# Side-chain swaps in a minibinder against coatomer subunit zeta

The target was coatomer subunit zeta from Trebouxiophyceae: MDCGRIQCFLIATTTGSVVYERFYLRFTDVEKADIRAAFQRASEFLITGASDESEFADRYKAGSIALRLEGDIVFYALGTGEYDELNLAETIRAISLGLRDTLKKPTEAALFDNYGRLCMVVDEVINEGILEAVDRDAIQRGMKMKLAGE

The starting design was a 63-residue minibinder: MSEPRRLLLVQLQPRGGTTRYLLVPVPASASEREVERIVRRKVARHPSARDVRLRIRRARSLR

The site on the target included a strand running from S54 to R59, flanked by two helices. One helix presented E44 and F45; the other presented L86 amid the charges of E85, E90 and R93, with D84 just before it. Every structure and binding outcome here came from prediction, and none was measured.

Each design applied swaps to the template, meaning the best binder up to that point. Swaps always refer to binder residues.

## Design 1: L9R and R60K

L9, in the binder's first strand, rested on target E85 and L86. R60, in the third strand, touched target L86 and N87 and formed a salt bridge with E90. The design was less likely to bind, by the model, and had no reliable placement. Lysine preserved the charge at 60, so putting arginine against a target leucine was perhaps the more disruptive swap.

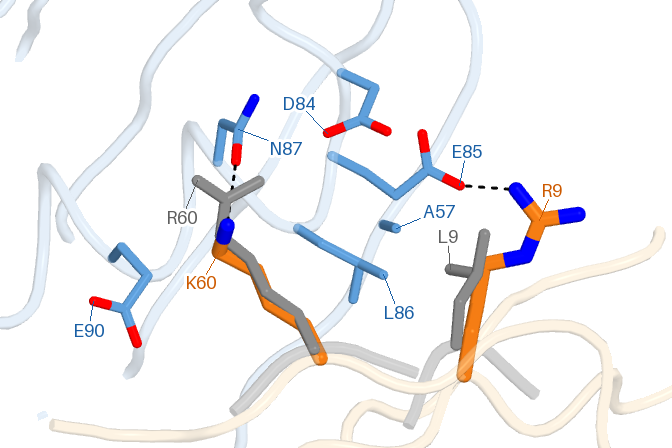
R60K and L9R near target E85, L86, N87 and E90, with old side chains gray, new ones orange and target residues blue. These views use one predicted model apiece and draw its polar contacts as dashes; the discussion ignores those that don't recur across predictions.

## Design 2: L7H, R20L, Y21L and R45I

L7 touched target L86, and the binder's helical R45 grazed target G49 and S51. In the second strand, R20 met target E44 and F45, while Y21 lay against target A57 and shared a backbone hydrogen bond with it. These swaps were predicted to impair binding. No dependable pose emerged, and the cause could not be assigned among them.

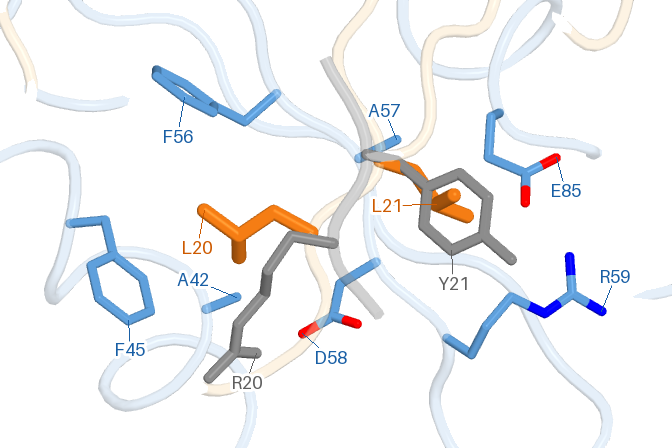
Y21L and R20L near target F45, F56, A57 and R59.

## Design 3: R5E, L23F, R58N and R63N

R5 sat near the like-charged target R93. L23 bonded to the backbone of target E55 and covered F56 and A57. Binder R58 formed salt bridges with target D84 and E85, and R63 with E90. The modelled interaction got weaker, leaving the pose uncertain. Removing arginines from an acidic surface may have outweighed any relief near R93.

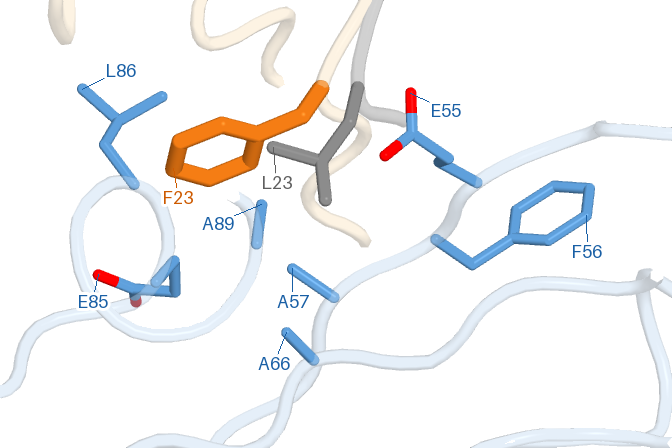
L23F, laid onto the earlier design's pose, near target E55, F56, A57 and L86.

## Design 4: L22F and L62N

L22, in the second strand, leaned on target F56, and L62, in the tail, on target R93. The design was predicted to bind worse and could not be placed with confidence. Phenylalanine may have crowded F56, or asparagine may have offered too little nonpolar surface to the arginine's stem.

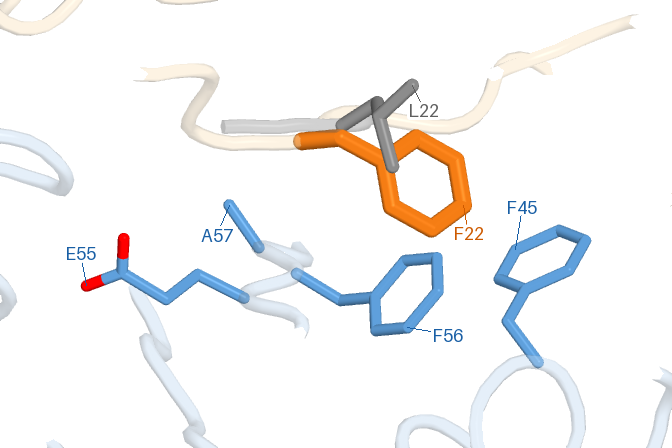
L22F, laid onto the earlier design's pose, near target F45 and F56.

## Design 5: L7W and L22H

These leucines lay against target L86 and F56, respectively. Replacing both was predicted to impair binding, and no convincing complex formed. Flat rings might have fitted poorly where compact, branched side chains had sat, although neither swap was tested alone.

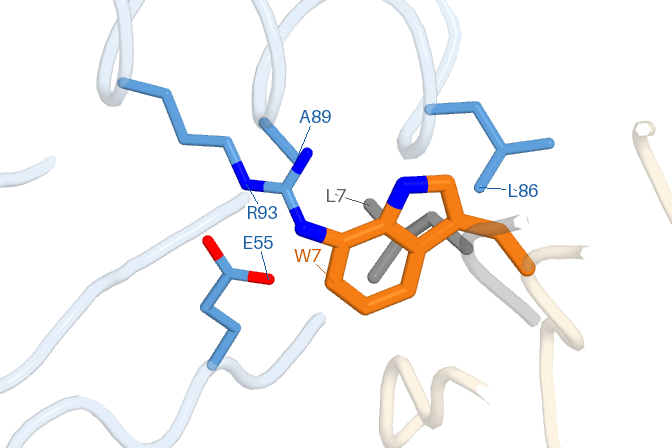
L7W near target E55, L86, A89 and R93.

## Design 6: R20Y and L23G

R20 paired with target E44 and rested on F45, while L23 held the target strand at E55 to A57. By the model, this design was less likely to bind, and its position was unresolved. Glycine removes side-chain packing and favors strands poorly, so it plausibly loosened the backbone pairing; tyrosine also gave up the charge at 20.

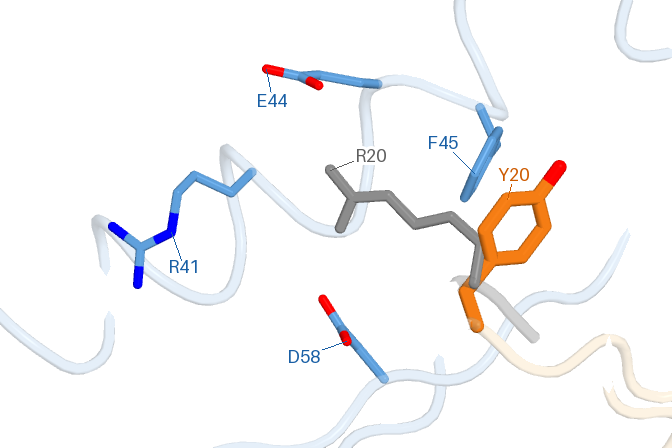
R20Y, laid onto the earlier design's pose, near target R41, E44, F45 and D58.

## Design 7: T18R and R60Q

T18, in a loop, had no lasting contact with the target. R60 touched target L86 and N87 and paired with E90. The design was predicted to bind better and replaced the starting sequence as the template.

R18 formed a salt bridge with target D58. Q60 stayed against L86 and hydrogen-bonded to N87 and E90, while binder P47 lost its packing with target T48. The added charge pair and the well-placed amide could each have helped.

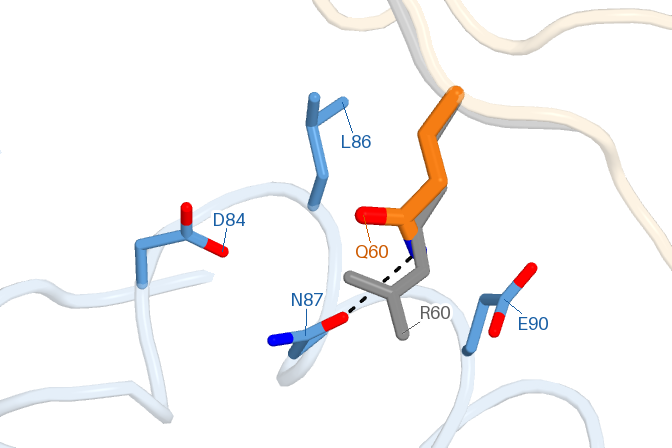
R60Q near target D84, L86, N87 and E90.

## Design 8: P47M and A59S

P47, in the loop after the binder's helix, now only brushed target T48, and A59, in the third strand, scarcely reached target L86. The modelled interaction got stronger, and both swaps were carried forward.

M47 settled against target F45, whereas S59 remained marginal. A long, flexible, nonpolar side chain suits an aromatic face, making methionine the likelier contributor, though it was not tested separately.

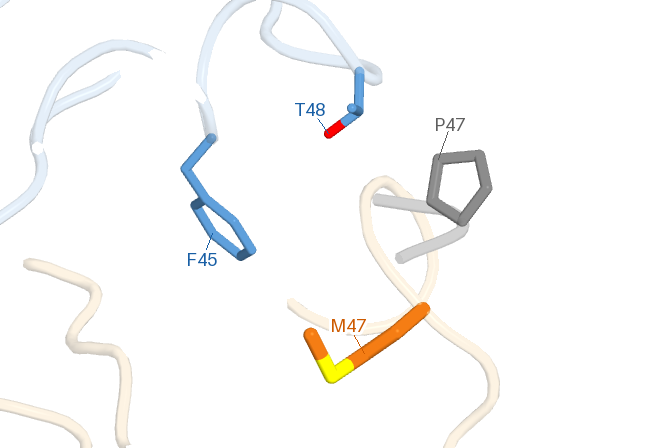
P47M near target F45 and T48.

## Design 9: K42A and H46Y

Both positions lay in the binder's helix. K42 made no steady contact, while H46 touched target F45, G49, A50 and F56. The pair was predicted to improve binding and entered the template.

Y46 kept the contacts with F45, A50 and F56 and added a hydrogen bond to target S54. Binder R18 and R20 also picked up salt bridges to target E44, while A42 made no contact. Tyrosine probably suited a hydrophobic patch with a polar rim, although alanine might also have steadied the helix.

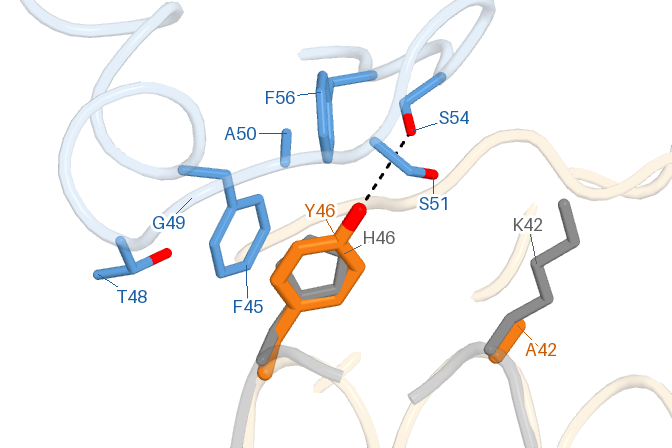
H46Y and K42A, with target F45, A50, S54 and F56.

## Design 10: M1G, R5Q, V35A and S61L

M1 and the helical V35 had no regular target contacts. R5 lay near target R93, and S61 grazed target E90. The design was more likely to bind, by the model, and became the template.

None of the new side chains made a firm contact, although binder Q60 regained a hydrogen bond to E90. Removing the repulsion between R5 and R93 may have helped, but the contacts explained little else.

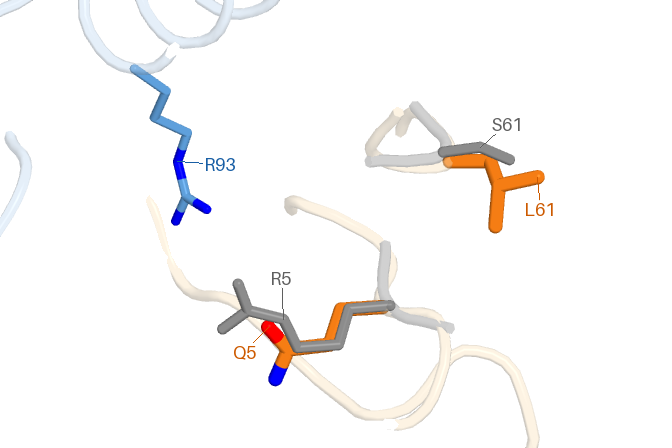
R5Q and S61L, with target R93.

## Design 11: R20L and R41A

R20 paired with target E44 and touched F45; the binder's helical R41 had no steady partner. Predicted binding was essentially unchanged, so the template stayed.

L20 and binder Y46 reached target L46. Meanwhile, binder L12 and L22 left target F45, and R18 lost its bridge to E44. New hydrophobic contact may have offset those losses.

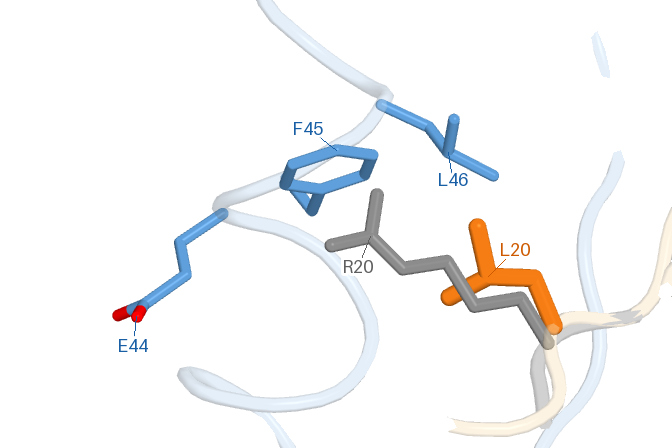
R20L near target E44, F45 and L46.

## Design 12: R18K, R20Q, L23Y and R58V

R18 bonded to the backbone of target R41 and paired with E44 and D58. R20 also engaged E44, L23 lay along the target strand, and binder R58 bridged target D84 and E85. The design was predicted to bind much worse, with no trustworthy pose. Charge pairs at both ends of the site and the fit at 23 were all at stake, so no single cause stood out.

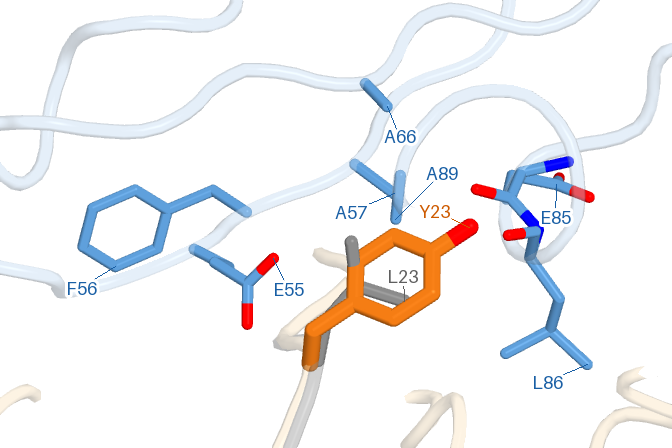
L23Y, laid onto the earlier design's pose, near target E55, F56, A57 and L86.

## Design 13: R58M and Q60E

Binder R58 paired with target D84 and E85, and Q60 touched L86 while bonding to N87 and E90. The modelled interaction got far weaker.

Neither new residue held a target contact. Binder L62 left target E90 and R93, and L12 left F45, although L7 reached R93 and L61 reached L86. Removing a positive charge and adding a negative one probably disfavored this strand's position on the acidic patch.

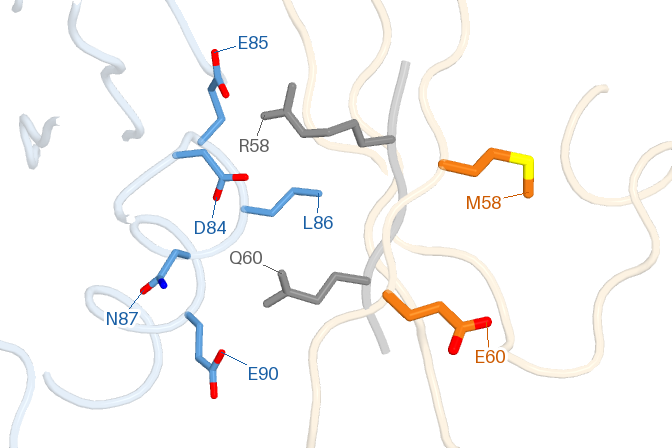
Q60E and R58M near target D84, E85, N87 and E90.

## Design 14: S2P and R55E

Neither S2, near the binder's N-terminus, nor R55, in its third strand, contacted the target consistently. The design was about as likely to bind as the template, by the model, and was not kept. The replacements also made no steady contacts, which probably explained why even a charge reversal was tolerated.

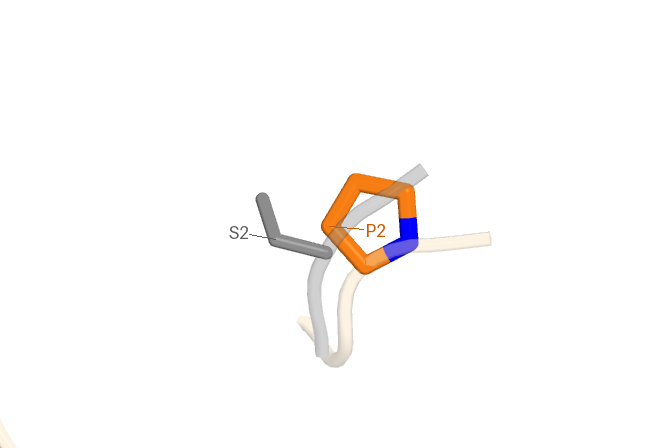
S2P, with no target residue close enough to be drawn.

## Design 15: L7M and Y46F

L7 touched target L86. Y46 nestled among target F45, A50 and F56 and hydrogen-bonded to S54. The swaps were predicted to impair binding.

M7 and F46 preserved the nonpolar contacts, but the bond to S54 disappeared, and binder L62 no longer rested on target E90. This suggested that the tyrosine hydroxyl mattered, though methionine could have shared the blame.

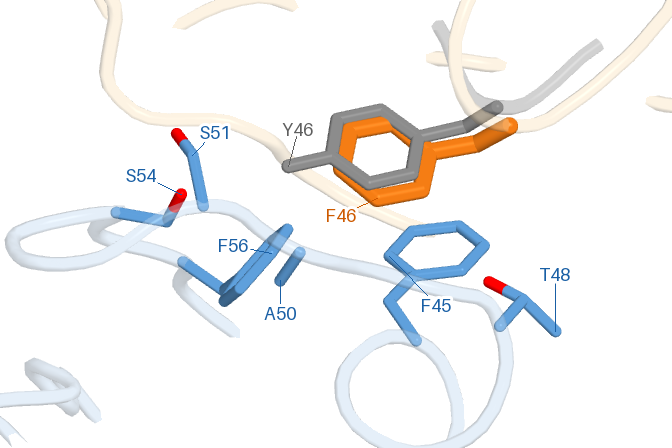
Y46F near target F45, A50, S54 and F56.

## Design 16: Y21D, R58A, S59L and L61K

Y21 bonded to the backbone of target A57 and lay against A57 and R59. Binder R58 paired with target D84 and E85, while S59 and L61 only skimmed target L86 and E90. By the model, the design was far less likely to bind, and it found no settled pose. Aspartate, a poor strand former, may have disturbed the backbone pairing, while alanine at 58 could form no salt bridges.

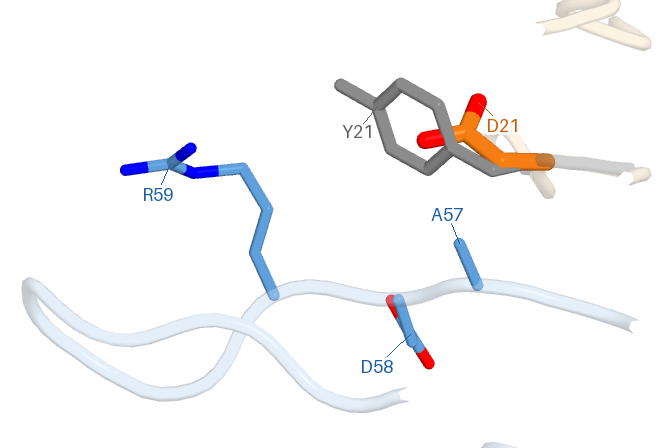
Y21D near target A57, D58 and R59.

## Design 17: S2P and R20L

S2 had no lasting target contact, while R20 engaged target E44 and F45. The modelled interaction stayed about the same, and the template was retained.

L20 lay against F45, though binder L12 and L22 lost that contact and L9 lost target L86. As in design 11, the salt bridge from 20 appeared dispensable in this template, perhaps because leucine supplied enough nonpolar contact.

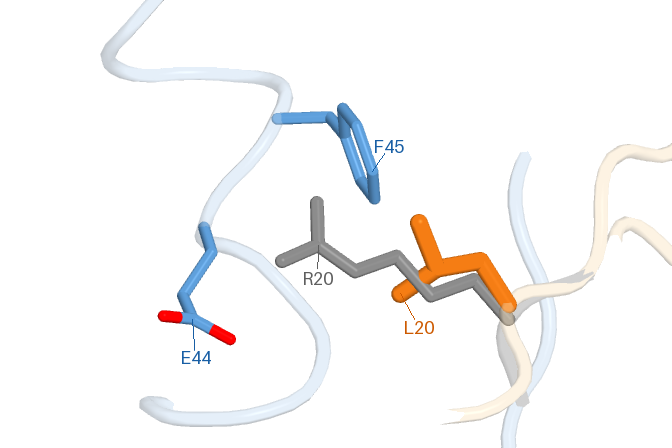
R20L near target E44 and F45.

## Design 18: L7I, L23M, R58F and R63E

L7 touched target L86, and L23 covered target E55 to A57. Binder R58 paired with target D84 and E85, while R63 bonded to E90 and rested on V134. The design was predicted to bind far worse and lacked a credible pose. The leucine replacements were chemically mild, so lost salt bridges and a glutamate facing E90 seemed the likelier causes.

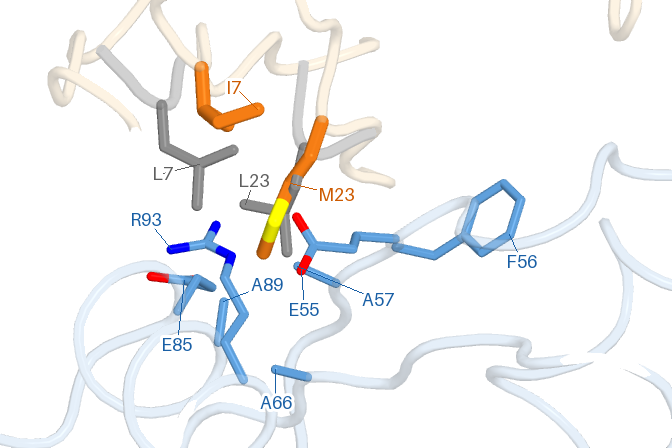
L23M and L7I near target E55, F56, A57 and R93.

## The final design

Design 10 was the best overall. It carried M1G, R5Q, T18R, V35A, K42A, H46Y, P47M, A59S, R60Q and S61L, had a confidently modelled interface, and was predicted to bind far better than the start.

Its sequence was: GSEPQRLLLVQLQPRGGRTRYLLVPVPASASEREAERIVRRAVARYMSARDVRLRIRRSQLLR

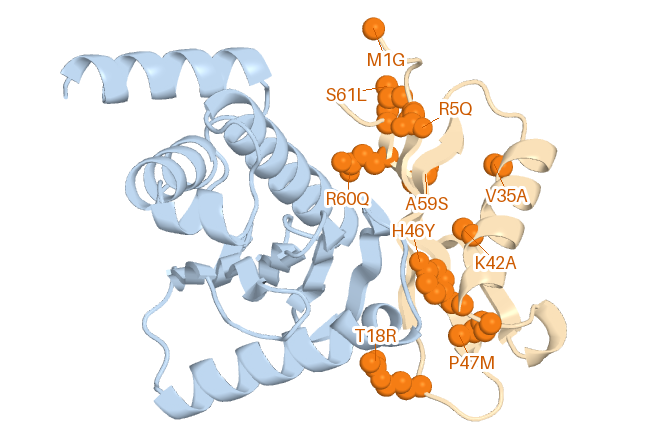
The whole final complex, with the target pale blue, the binder pale orange and side chains that differ from the start as orange spheres.

## What the target wants from a binder

The predictions favored a binder strand paired with target E55 and A57, carrying tyrosine at 21 and leucines at 22 and 23. Around target F45 and F56, they favored nonpolar cover from binder L12, M47 and Y46, whose hydroxyl reached target S54. Binder L7 and L9 covered target L86, and L62 rested on target R93.

On the acidic surfaces, the predictions favored arginine at 18 for target E44 and D58, at 58 for D84 and E85, and at 63 for E90, with glutamine at 60 bonding to N87 and E90. Position 20 accepted arginine or leucine in the later template. Every design that replaced binder R58 or L23 was predicted to bind worse, though always with other swaps present.

The same combined evidence argued against acidic side chains facing target E90, rings at binder positions 7, 22 and 23, poor strand formers in the paired strand and, more tentatively, positive charge beside target R93.